The target is a PurM-like C-terminal domain-containing protein from Rhodobacterales: MAAADLIAGQPQAGDLLVVIGDTQGHLGQSALLAEAFGIEAGPPPPVDLAAEIASAKTLLANRKLVQAARDLGDGGLALTAFRMADAAGLGLMLRSGDIGQLFGEDQARYLVAIRPGDLPNVQAQGVRVTEVGTLGGDTVTLGTDTAPLAELSKLYRTAFATALGV

The starting design is a minibinder of 89 residues: SKGLDVNDPEVKKDIAFVAQQVFSHMKRTGETDLRKVVIEKLGSLIFLKFLFRMAKGEGPKVEDQQNLLFSEEFIDLAIETVEKLRAAQ

Here is the predicted structure of the unmutated complex.
């Protein structure tokens, strides 16, 4: 059971998105990303038990401030943040246009939503805590591009049918 | 297109890549439903293409969604490859 599973809740419009854990931009996933960047299938993200424990402790120490939480993994920040936003029917703005920051699959990380006034109260316990965006509205912005949430939600829902070739 | 040609050397590389990612994911998470994980990974790859294009400022609308089709043969071979990786461990 991941520590994020102990956090029940949905985000609200205006919430800040924060990453607990270090992002170095490991892109050792998907043939599509490898093809787009000219990167061969890279090494798996490193496993660091001390970092896993520190990130989980930091998440749980701040649990009263956390409105929603998810493990960062497949698809990195971009996919995880989209899933959190889409599940709540909210738009999303991610500040970074950097591919490693957006799609890196670094281990030992959590994405959390917090009230904007609570950011100063977040206690980092030996791990990096990074504000990465906001939730709200009806659009999704990644770096320099924006699309309607409804359009991306529709594309997301059809992705599995496309994967099966139907 | 109805599906990728699984005899194409580049498609075989893609199958190996997907299988390795699924194998690593299942080891990390303890997930046991292999077919479900393969299908979820493939769906995620298709959707990530749109997010990646947005991050580059190219928009999500240019892509032909049907160009990256994964046939039942592709899925079965990816599953078989994961099983071979597990057996070699």
């Amino acid at each position: 059971m991941a520590a994020a599973d102990l956090i029940a809740g949905q985000p609200q419009a205006g919430d800040l998105l924060v990453v607990i854990g270090d992002t170095q931009g490991h892109l050792g996933q998907s043939a599509l990303l490898a093809e787009a960047f000219g990167i061969e299938a890279g090494p798996p993200p490193p496993v660091d038990l001390a970092a896993e424990i520190a990130s989980a402790k930091t998440l749980l120490a701040n649990r009263k401030l956390v409105q929603a939480a998810r493990d960062l993994g497949d698809g990195g920040l971009a996919l995880t943040a989209f899933r959190m936003a889409d599940a709540a029917g909210l738009g999303l703005m991610l500040r970074s246009g950097d591919i490693g920051q957006l799609f890196g699959e670094d281990q030992a990380r959590y994405l959390v939503a917090i009230r904007p006034g609570d950011l100063p109260n977040v206690q980092a316990q030996g791990v990096r805590v990074t504000e990465v965006g906001t939730l709200g509205g009806d659009t999704v912005t990644l770096g320099t591009d924006t699309a309607p949430l409804a359009e991306l939600s529709k594309l997301y829902r059809t992705a599995f049918a496309t994967a099966l070739g139907v | 297109s109805k599906g990728l040609d699984v005899n194409d050397p580049e498609v075989k590389k893609d199958i190996a890549f997907v299988a390795q990612q699924v194998f690593s994911h299942m080891k990390r998470t303890g997930e046991t439903d292999l077919r479900k994980v393969v299908i979820e990974k493939l769906g995620s790859l298709i959707f990530l293409k749109f997010l990646f294009r947005m991050a580059k400022g190219e928009g999500p609308k240019v892509e032909d969604q049907q160009n990256l089709l994964f046939s039942e043969e592709f899925i079965d071979l990816a599953i078989e490859t994961v099983e071979k990786l597990r057996a070699a461990q």

The site on the target is largely hydrophobic, lined by Leu79, Phe82, Phe103, Leu142, Leu152 and Leu155, with the charged Asp74, Arg83 and Glu105 close by. The binder lays its second helix across this surface and adds contacts from its first helix and a loop. Nothing here is measured: the structures are models, and every effect on binding is a computed judgment of the modelled interface.

The first mutant, Ser44Glu with Gln66Glu, is expected to help. In the binder's second helix, Ser44 makes a hydrogen bond to the target's Arg83. Glutamate replaces that with a salt bridge and also touches the target's Leu79, though it sits near the like-charged Asp74. Position 66, in a loop, goes from grazing the target to no steady contact. The salt bridge is the likelier source of the gain, but the mutations are not tested apart. Both enter the current lead.

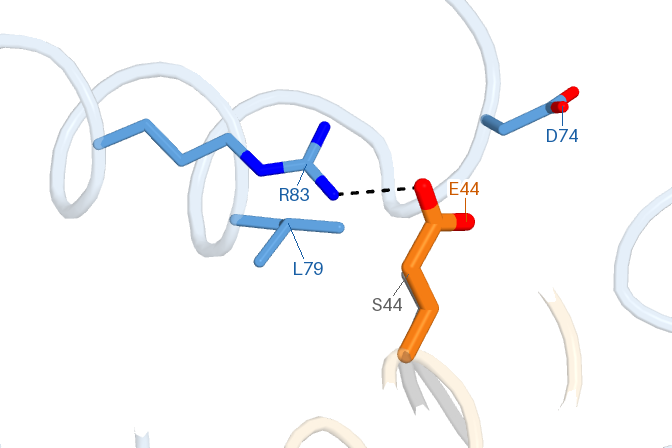
Ser44Glu near the target's Asp74, Leu79 and Arg83, with the old side chain gray, the new one orange and target residues blue. In every panel, a dashed line is a polar contact in that particular model; the text goes by what most predictions agree on, which may be fewer bonds.

Glu40Met with Gly57Leu is expected to hurt badly. In the current lead, Glu40 rests against the target's Phe160, and the loop residue Gly57 brushes the target's Asp145. The mutant has no reliable placement, so there are no new contacts to interpret. Leucine may strain a loop that needs glycine's flexibility, but that is a guess.

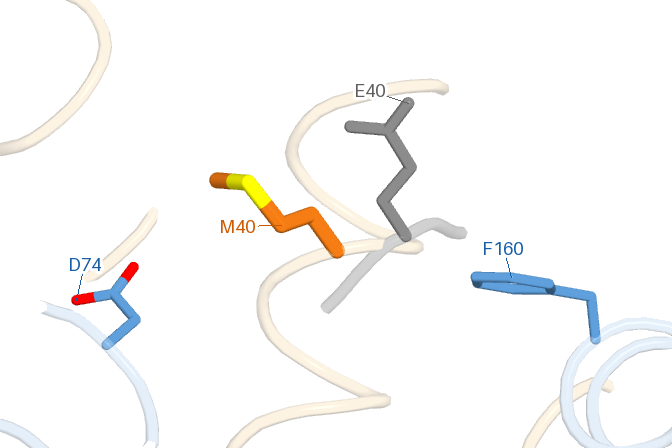
Glu40Met laid onto the earlier design's pose, with the target's Asp74 and Phe160.

Pairing Phe52Arg with Phe70Gln is also expected to hurt. Phe52, in the second helix, fills a patch formed by the target's Leu33, Phe37, Ile39, Ile99 and Phe103. Arginine keeps only Phe103, and the binder shifts. In the loop, Gln70 settles against the target's Thr162, which Phe70 only skims. A charged side chain probably serves the oily patch poorly.

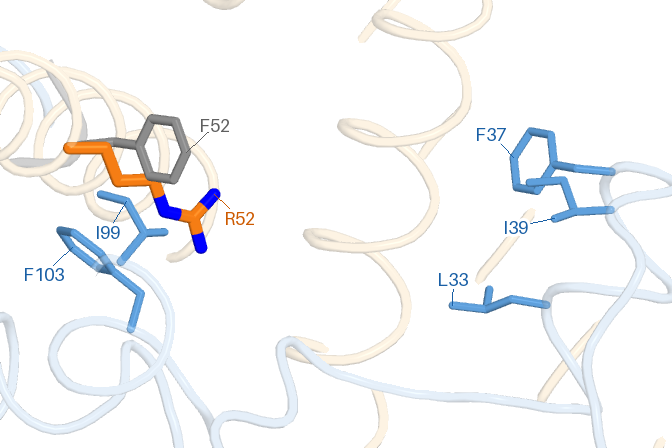
Phe52Arg with the target's Leu33, Phe37, Ile39, Ile99 and Phe103.

Ile39Phe and Phe70Asn together are expected to hurt. The binder's Ile39, in the second helix, lies against the target's Phe160 and Leu164, whereas phenylalanine meets only Ala163. Asn70 loses the light contacts of Phe70. The larger ring may fit less well than isoleucine, although either mutation could be responsible.

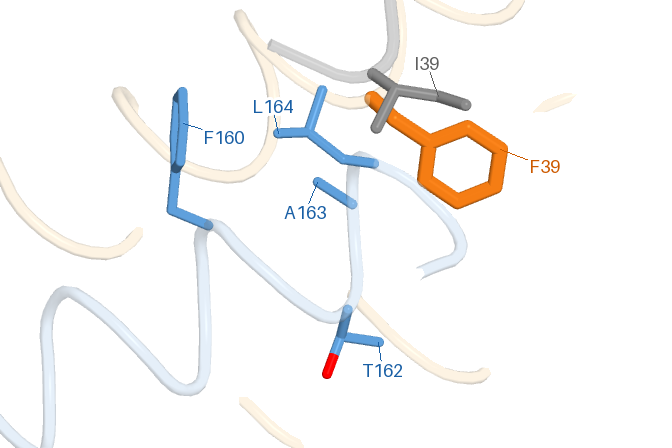
Ile39Phe beside the target's Phe160, Ala163 and Leu164.

Gln21His with Ile46Met is expected to make little difference. In the first helix, Gln21 hydrogen-bonds to the backbone of the target's Gln29, while histidine touches Asp74 and bonds to Glu105. In the second helix, Met46 gives up isoleucine's contacts with the target's Ala159, Thr162 and Ala163. The pose moves, and gains and losses may cancel. The current lead stays.

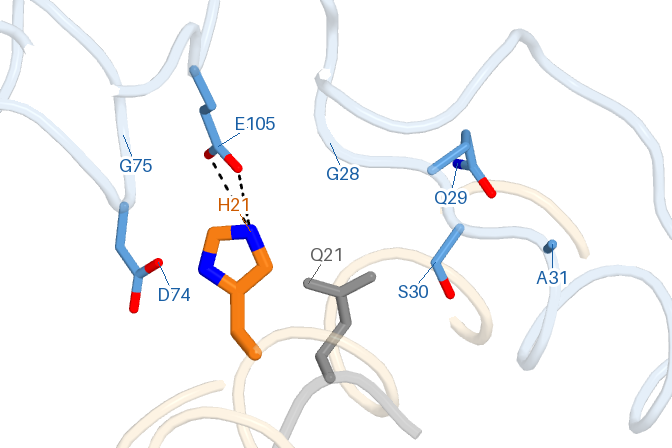
Gln21His among the target's Gln29, Asp74 and Glu105.

The combination of Ala55Lys and Leu68Met is expected to hurt. Ala55, in the second helix, touches only the target's Phe103. Lysine reaches Phe37, Ile99 and Leu102, bonds to the Gly97 backbone and forms a salt bridge with Asp145. Neither loop residue at 68 holds a contact. The binder's Phe52 loses the target's Ile99, so lysine may crowd its neighbor or pay for burying its charge. Extra contacts do not guarantee a better design.

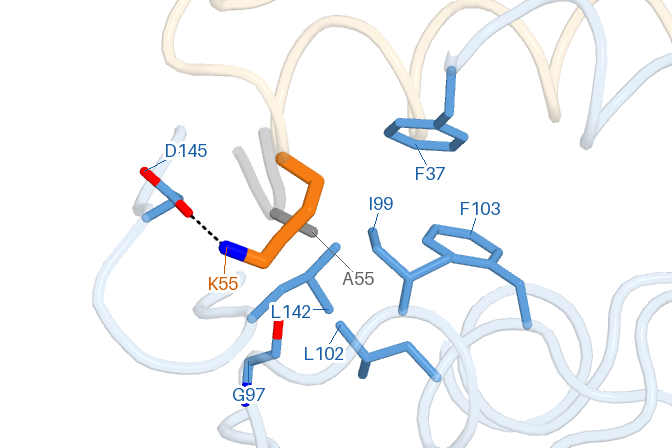
Ala55Lys with the target's Phe37, Gly97, Ile99, Leu102, Phe103 and Asp145.

Phe47Val with Met54His, both in the second helix, is expected to hurt. Phe47 sits among the target's Leu79, Phe82, Leu155 and Tyr156, and the smaller valine loses Leu155. Met54 spans the target's Val140, Leu142, Asp145, Thr146, Ala147 and Leu152, of which histidine retains only Ala147. The binder shifts, plausibly because two hydrophobic anchors are diminished at once.

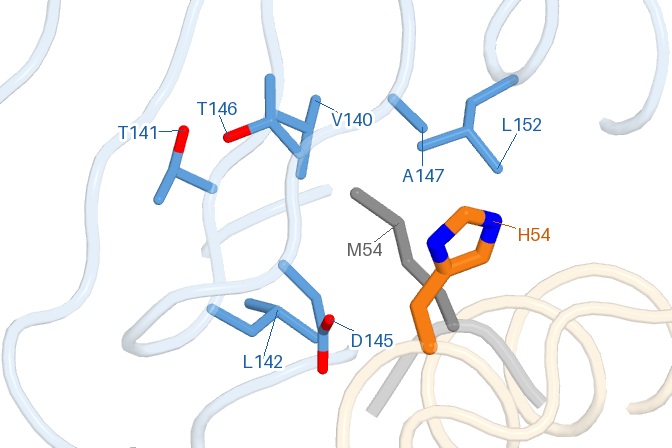
Met54His with the target's Val140, Leu142, Asp145, Thr146, Ala147 and Leu152.

For Arg28Gln with Phe47Lys, the change is again expected to hurt. It removes the first-helix arginine that forms a salt bridge with the target's Asp74, and replaces the ring in the Leu79 and Phe82 pocket with a charge. Either could matter, and the mutant's position is too uncertain to say what the new side chains do.

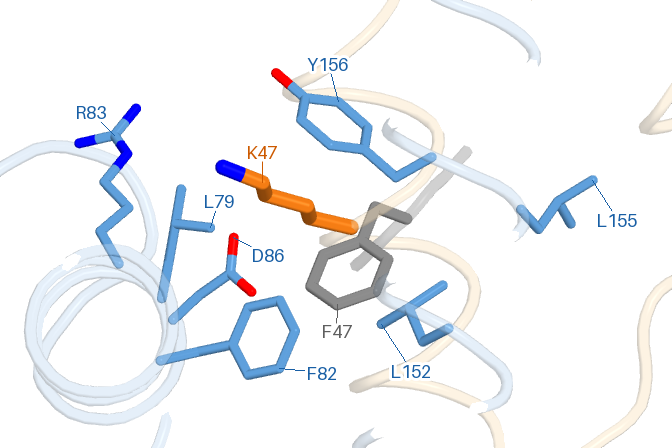
Phe47Lys with the target's Leu79, Phe82, Leu155 and Tyr156.

Lys41Asn with Phe52Tyr is expected to help a great deal. Asn41, in the second helix, gives up lysine's salt bridge with the target's Asp74. Tyr52 keeps the target's Phe37, Ile99 and Phe103 but leaves Leu33 and Ile39. As the binder shifts, its Phe17 gains the target's Phe37 and Phe103, and its Lys13 gains Ala36, while a few second-helix contacts disappear. The gain may come from this reseating of the first helix, though neither mutation can be credited alone. Both join the current lead.

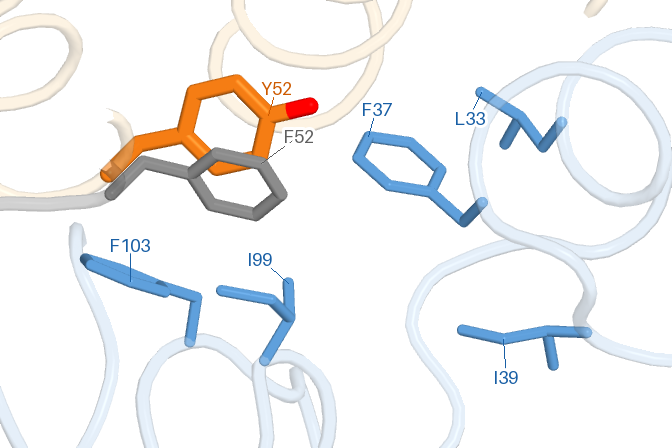
Phe52Tyr with the target's Leu33, Phe37, Ile39, Ile99 and Phe103.

Tyr52Arg with Leu85Trp is expected to hurt severely. Arginine at 52 again holds only the target's Phe103, losing Phe37 and Ile99. In the third helix, Trp85 trades leucine's contact with the target's Leu33 for contact and a backbone hydrogen bond with Ala41. The pose changes, and the binder's Phe17 loses the target's Phe37. Both arginine mutants suggest that position 52 needs its aromatic ring.

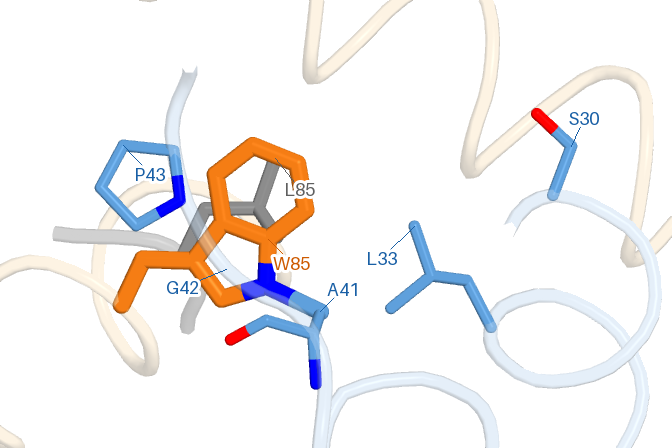
Leu85Trp near the target's Leu33 and Ala41.

Gly43Phe with Phe47Ile is expected to hurt greatly. Gly43, in the second helix, scarcely meets the target, whereas phenylalanine leans on its Tyr156 and Phe160. Ile47 keeps the target's Leu79, Phe82 and Leu155 but loses Leu152 and Tyr156. The binder moves, and its Phe17 loses both aromatic partners. Bulk at 43 may displace the helix while isoleucine underfills the pocket.

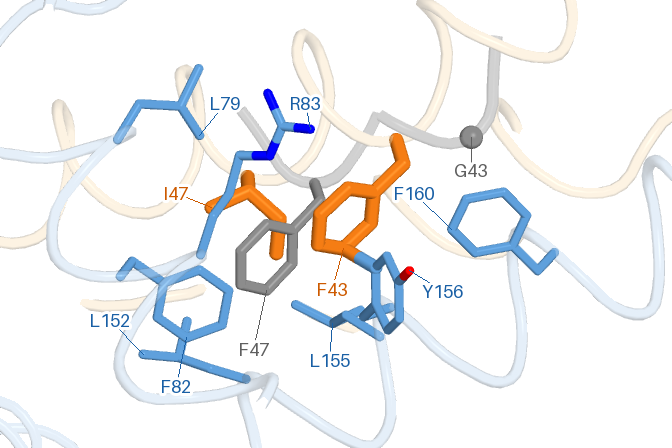
Phe47Ile and Gly43Phe with the target's Leu79, Phe82, Leu152, Leu155, Tyr156 and Phe160.

Gln20Glu with Gly43Asn is likewise expected to hurt a lot. Gln20, in the first helix, touches the target's Leu27 and Leu33 and hydrogen-bonds to Glu105 and the Leu27 backbone. Glutamate keeps none of this, perhaps because it cannot donate hydrogen bonds and is repelled by Glu105. Asn43 touches the target's Ala159. The pose shifts and the binder's Phe17 again loses its partners, consistent with little room at 43.

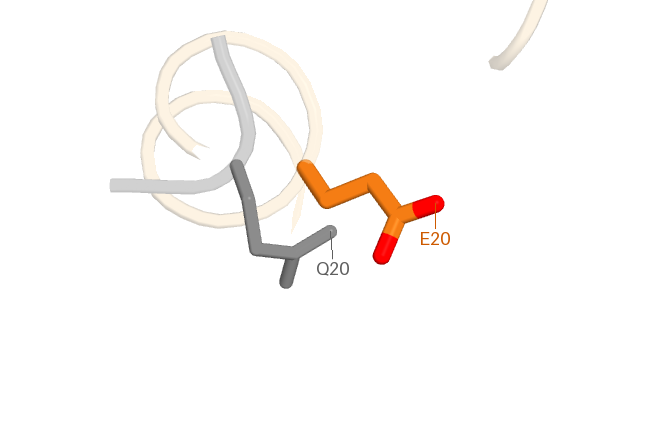
Gln20Glu, with the old binder laid onto the new pose and no target residue close enough to draw.

In the loop, Leu68Arg with Phe70Trp is expected to hurt. Leu68 now rests against the target's Leu155, and arginine loses that contact. Neither ring at 70 engages the target steadily. The lost hydrophobic contact may contribute, as may changes farther off, where the binder's Phe17 lets go of the target's Phe37.

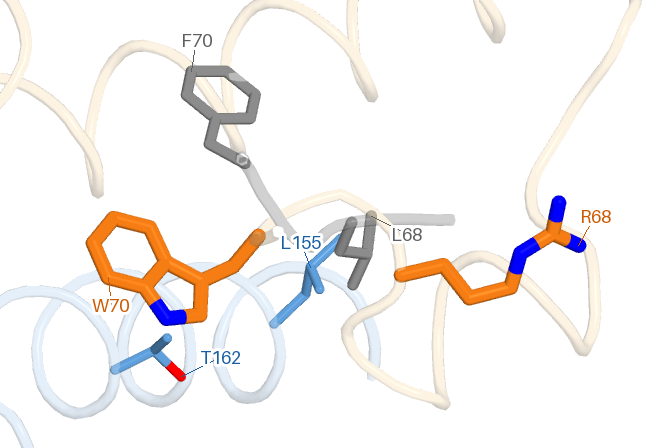
Leu68Arg and Phe70Trp with the target's Leu155 and Thr162.

Lys27Glu with Phe47Lys is expected to hurt heavily. Lys27, in the first helix, lies just within reach of the target's Glu105, so glutamate could bring like charges together. Lysine at 47 once more replaces the ring that fills a hydrophobic pocket. Neither mutant carrying it can be placed with confidence, which points to that pocket without proving it.

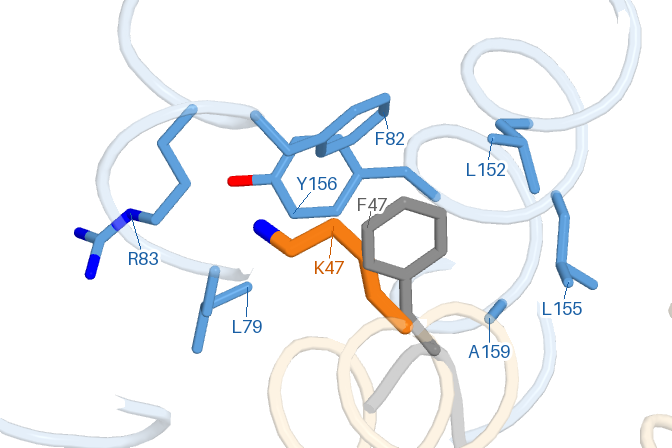
Phe47Lys with the target's Leu79, Phe82, Leu152, Leu155 and Tyr156.

Ser24Ala with Leu34Pro is expected to help. In the first helix, Ser24 hydrogen-bonds to the target's Glu105, while alanine simply rests against it. Position 34, in the second helix, has no steady target contact before or after. Elsewhere, the binder's Gln21 gains a bond to the target's Phe103 backbone, Ile46 regains Ala159, and Gln20 loses its bond to Glu105. These exchanges do not clearly explain the gain, though alanine may stabilize its helix. The current lead takes both mutations.

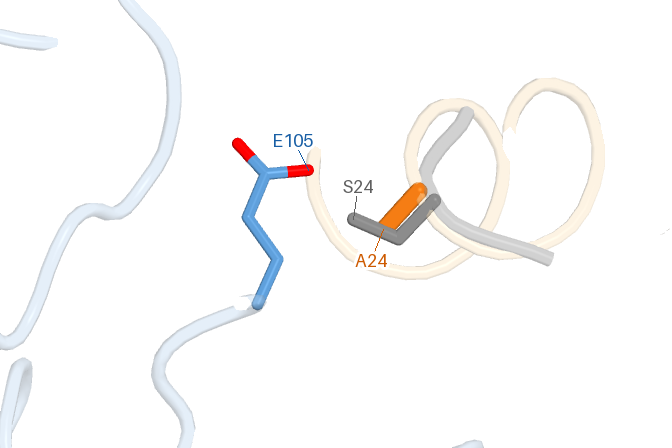
Ser24Ala beside the target's Glu105.

Val11Thr with Val38Ile is expected to have no real effect. These positions, in the first and second helices, make no lasting contact with the target in either form, which probably explains the tolerance. Neither mutation is kept.

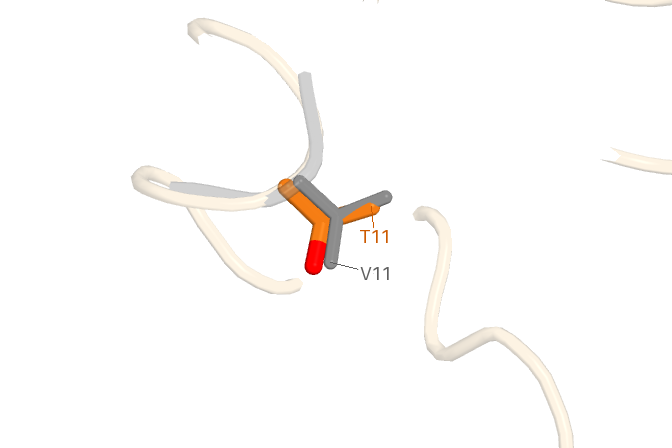
Val11Thr, with no target residue near enough to draw.

The loop mutations Glu58Leu and Gln65Phe are expected to leave binding about the same. Leu58 loses a faint contact with the target's Asp145. Phe65 keeps glutamine's contact with the target's Leu155 and adds Thr158, Ala159 and Thr162. The contacts do not explain why this wider coverage brings no gain, and the current lead stands.

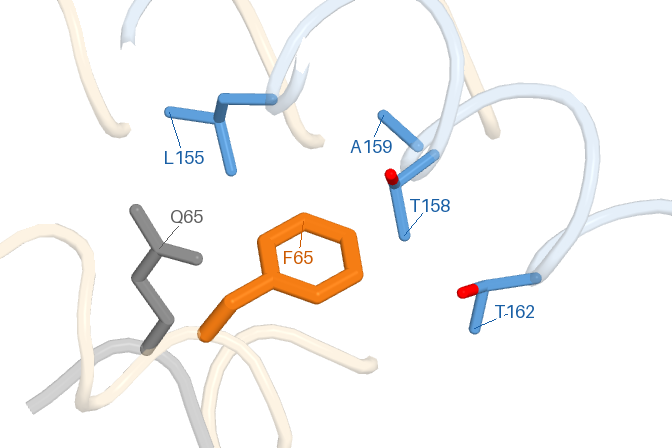
Gln65Phe against the target's Leu155, Thr158, Ala159 and Thr162.

Lys49Ile with Glu58Leu is expected to be neutral too. Position 49, in the second helix, makes no steady target contact with either side chain, and Leu58 again makes none. Added hydrophobicity probably offers little where it meets nothing, and the pair is set aside.

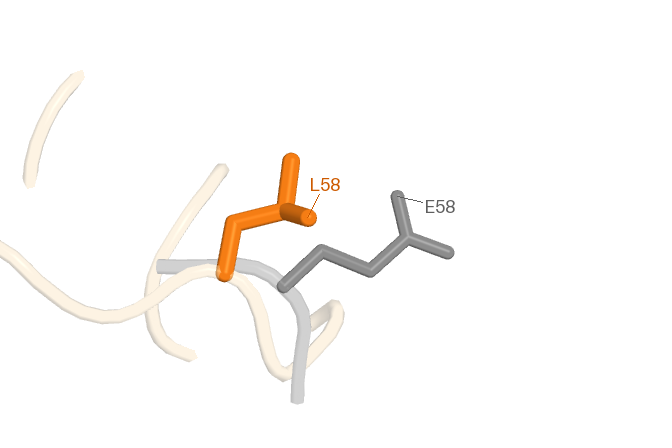
Glu58Leu, with no target residue within drawing range.

The best design carries Ser24Ala, Leu34Pro, Lys41Asn, Ser44Glu, Phe52Tyr and Gln66Glu. It is predicted to bind far better than the starting design, with a confidently modelled interface.

Its sequence is: SKGLDVNDPEVKKDIAFVAQQVFAHMKRTGETDPRKVVIENLGELIFLKFLYRMAKGEGPKVEDQENLLFSEEFIDLAIETVEKLRAAQ

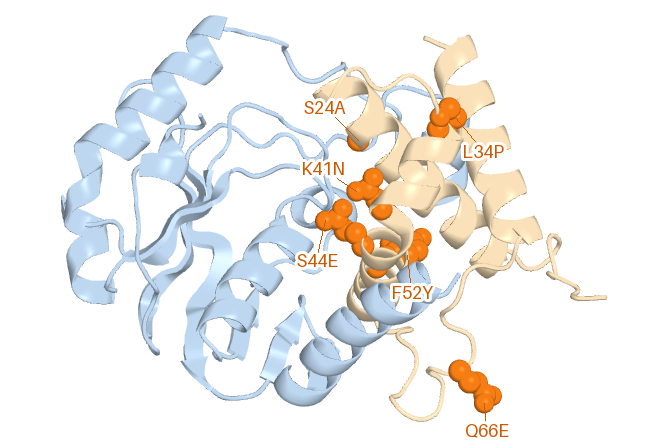
The final complex, with the target pale blue, the binder pale orange and side chains that differ from the start as orange spheres.

The predictions favor a binder anchored by hydrophobic side chains along its second helix. Position 47 suits phenylalanine, set among the target's Leu79, Phe82, Leu155 and Tyr156. Position 52 suits an aromatic ring, here tyrosine, against the target's Phe37, Ile99 and Phe103, with the binder's Phe17 covering the same patch. Met54 reaches the target's Leu142 and Leu152, and the unmutated Leu48, Phe50 and Leu51 complete the core.

At the edges, the predictions favor complementary charges: the binder's Glu44 with the target's Arg83, Arg28 with Asp74, and Lys27 with Glu105. They also favor neutral glutamine at 20, glycine at 43, alanine at 24 and 55, and leucine at 68. They argue against positive charge at 47, 52 or 55, smaller side chains at 47, histidine at 54, bulk at 43 and acids facing the target's Glu105. Because every mutant carries two mutations, each of these preferences remains an inference.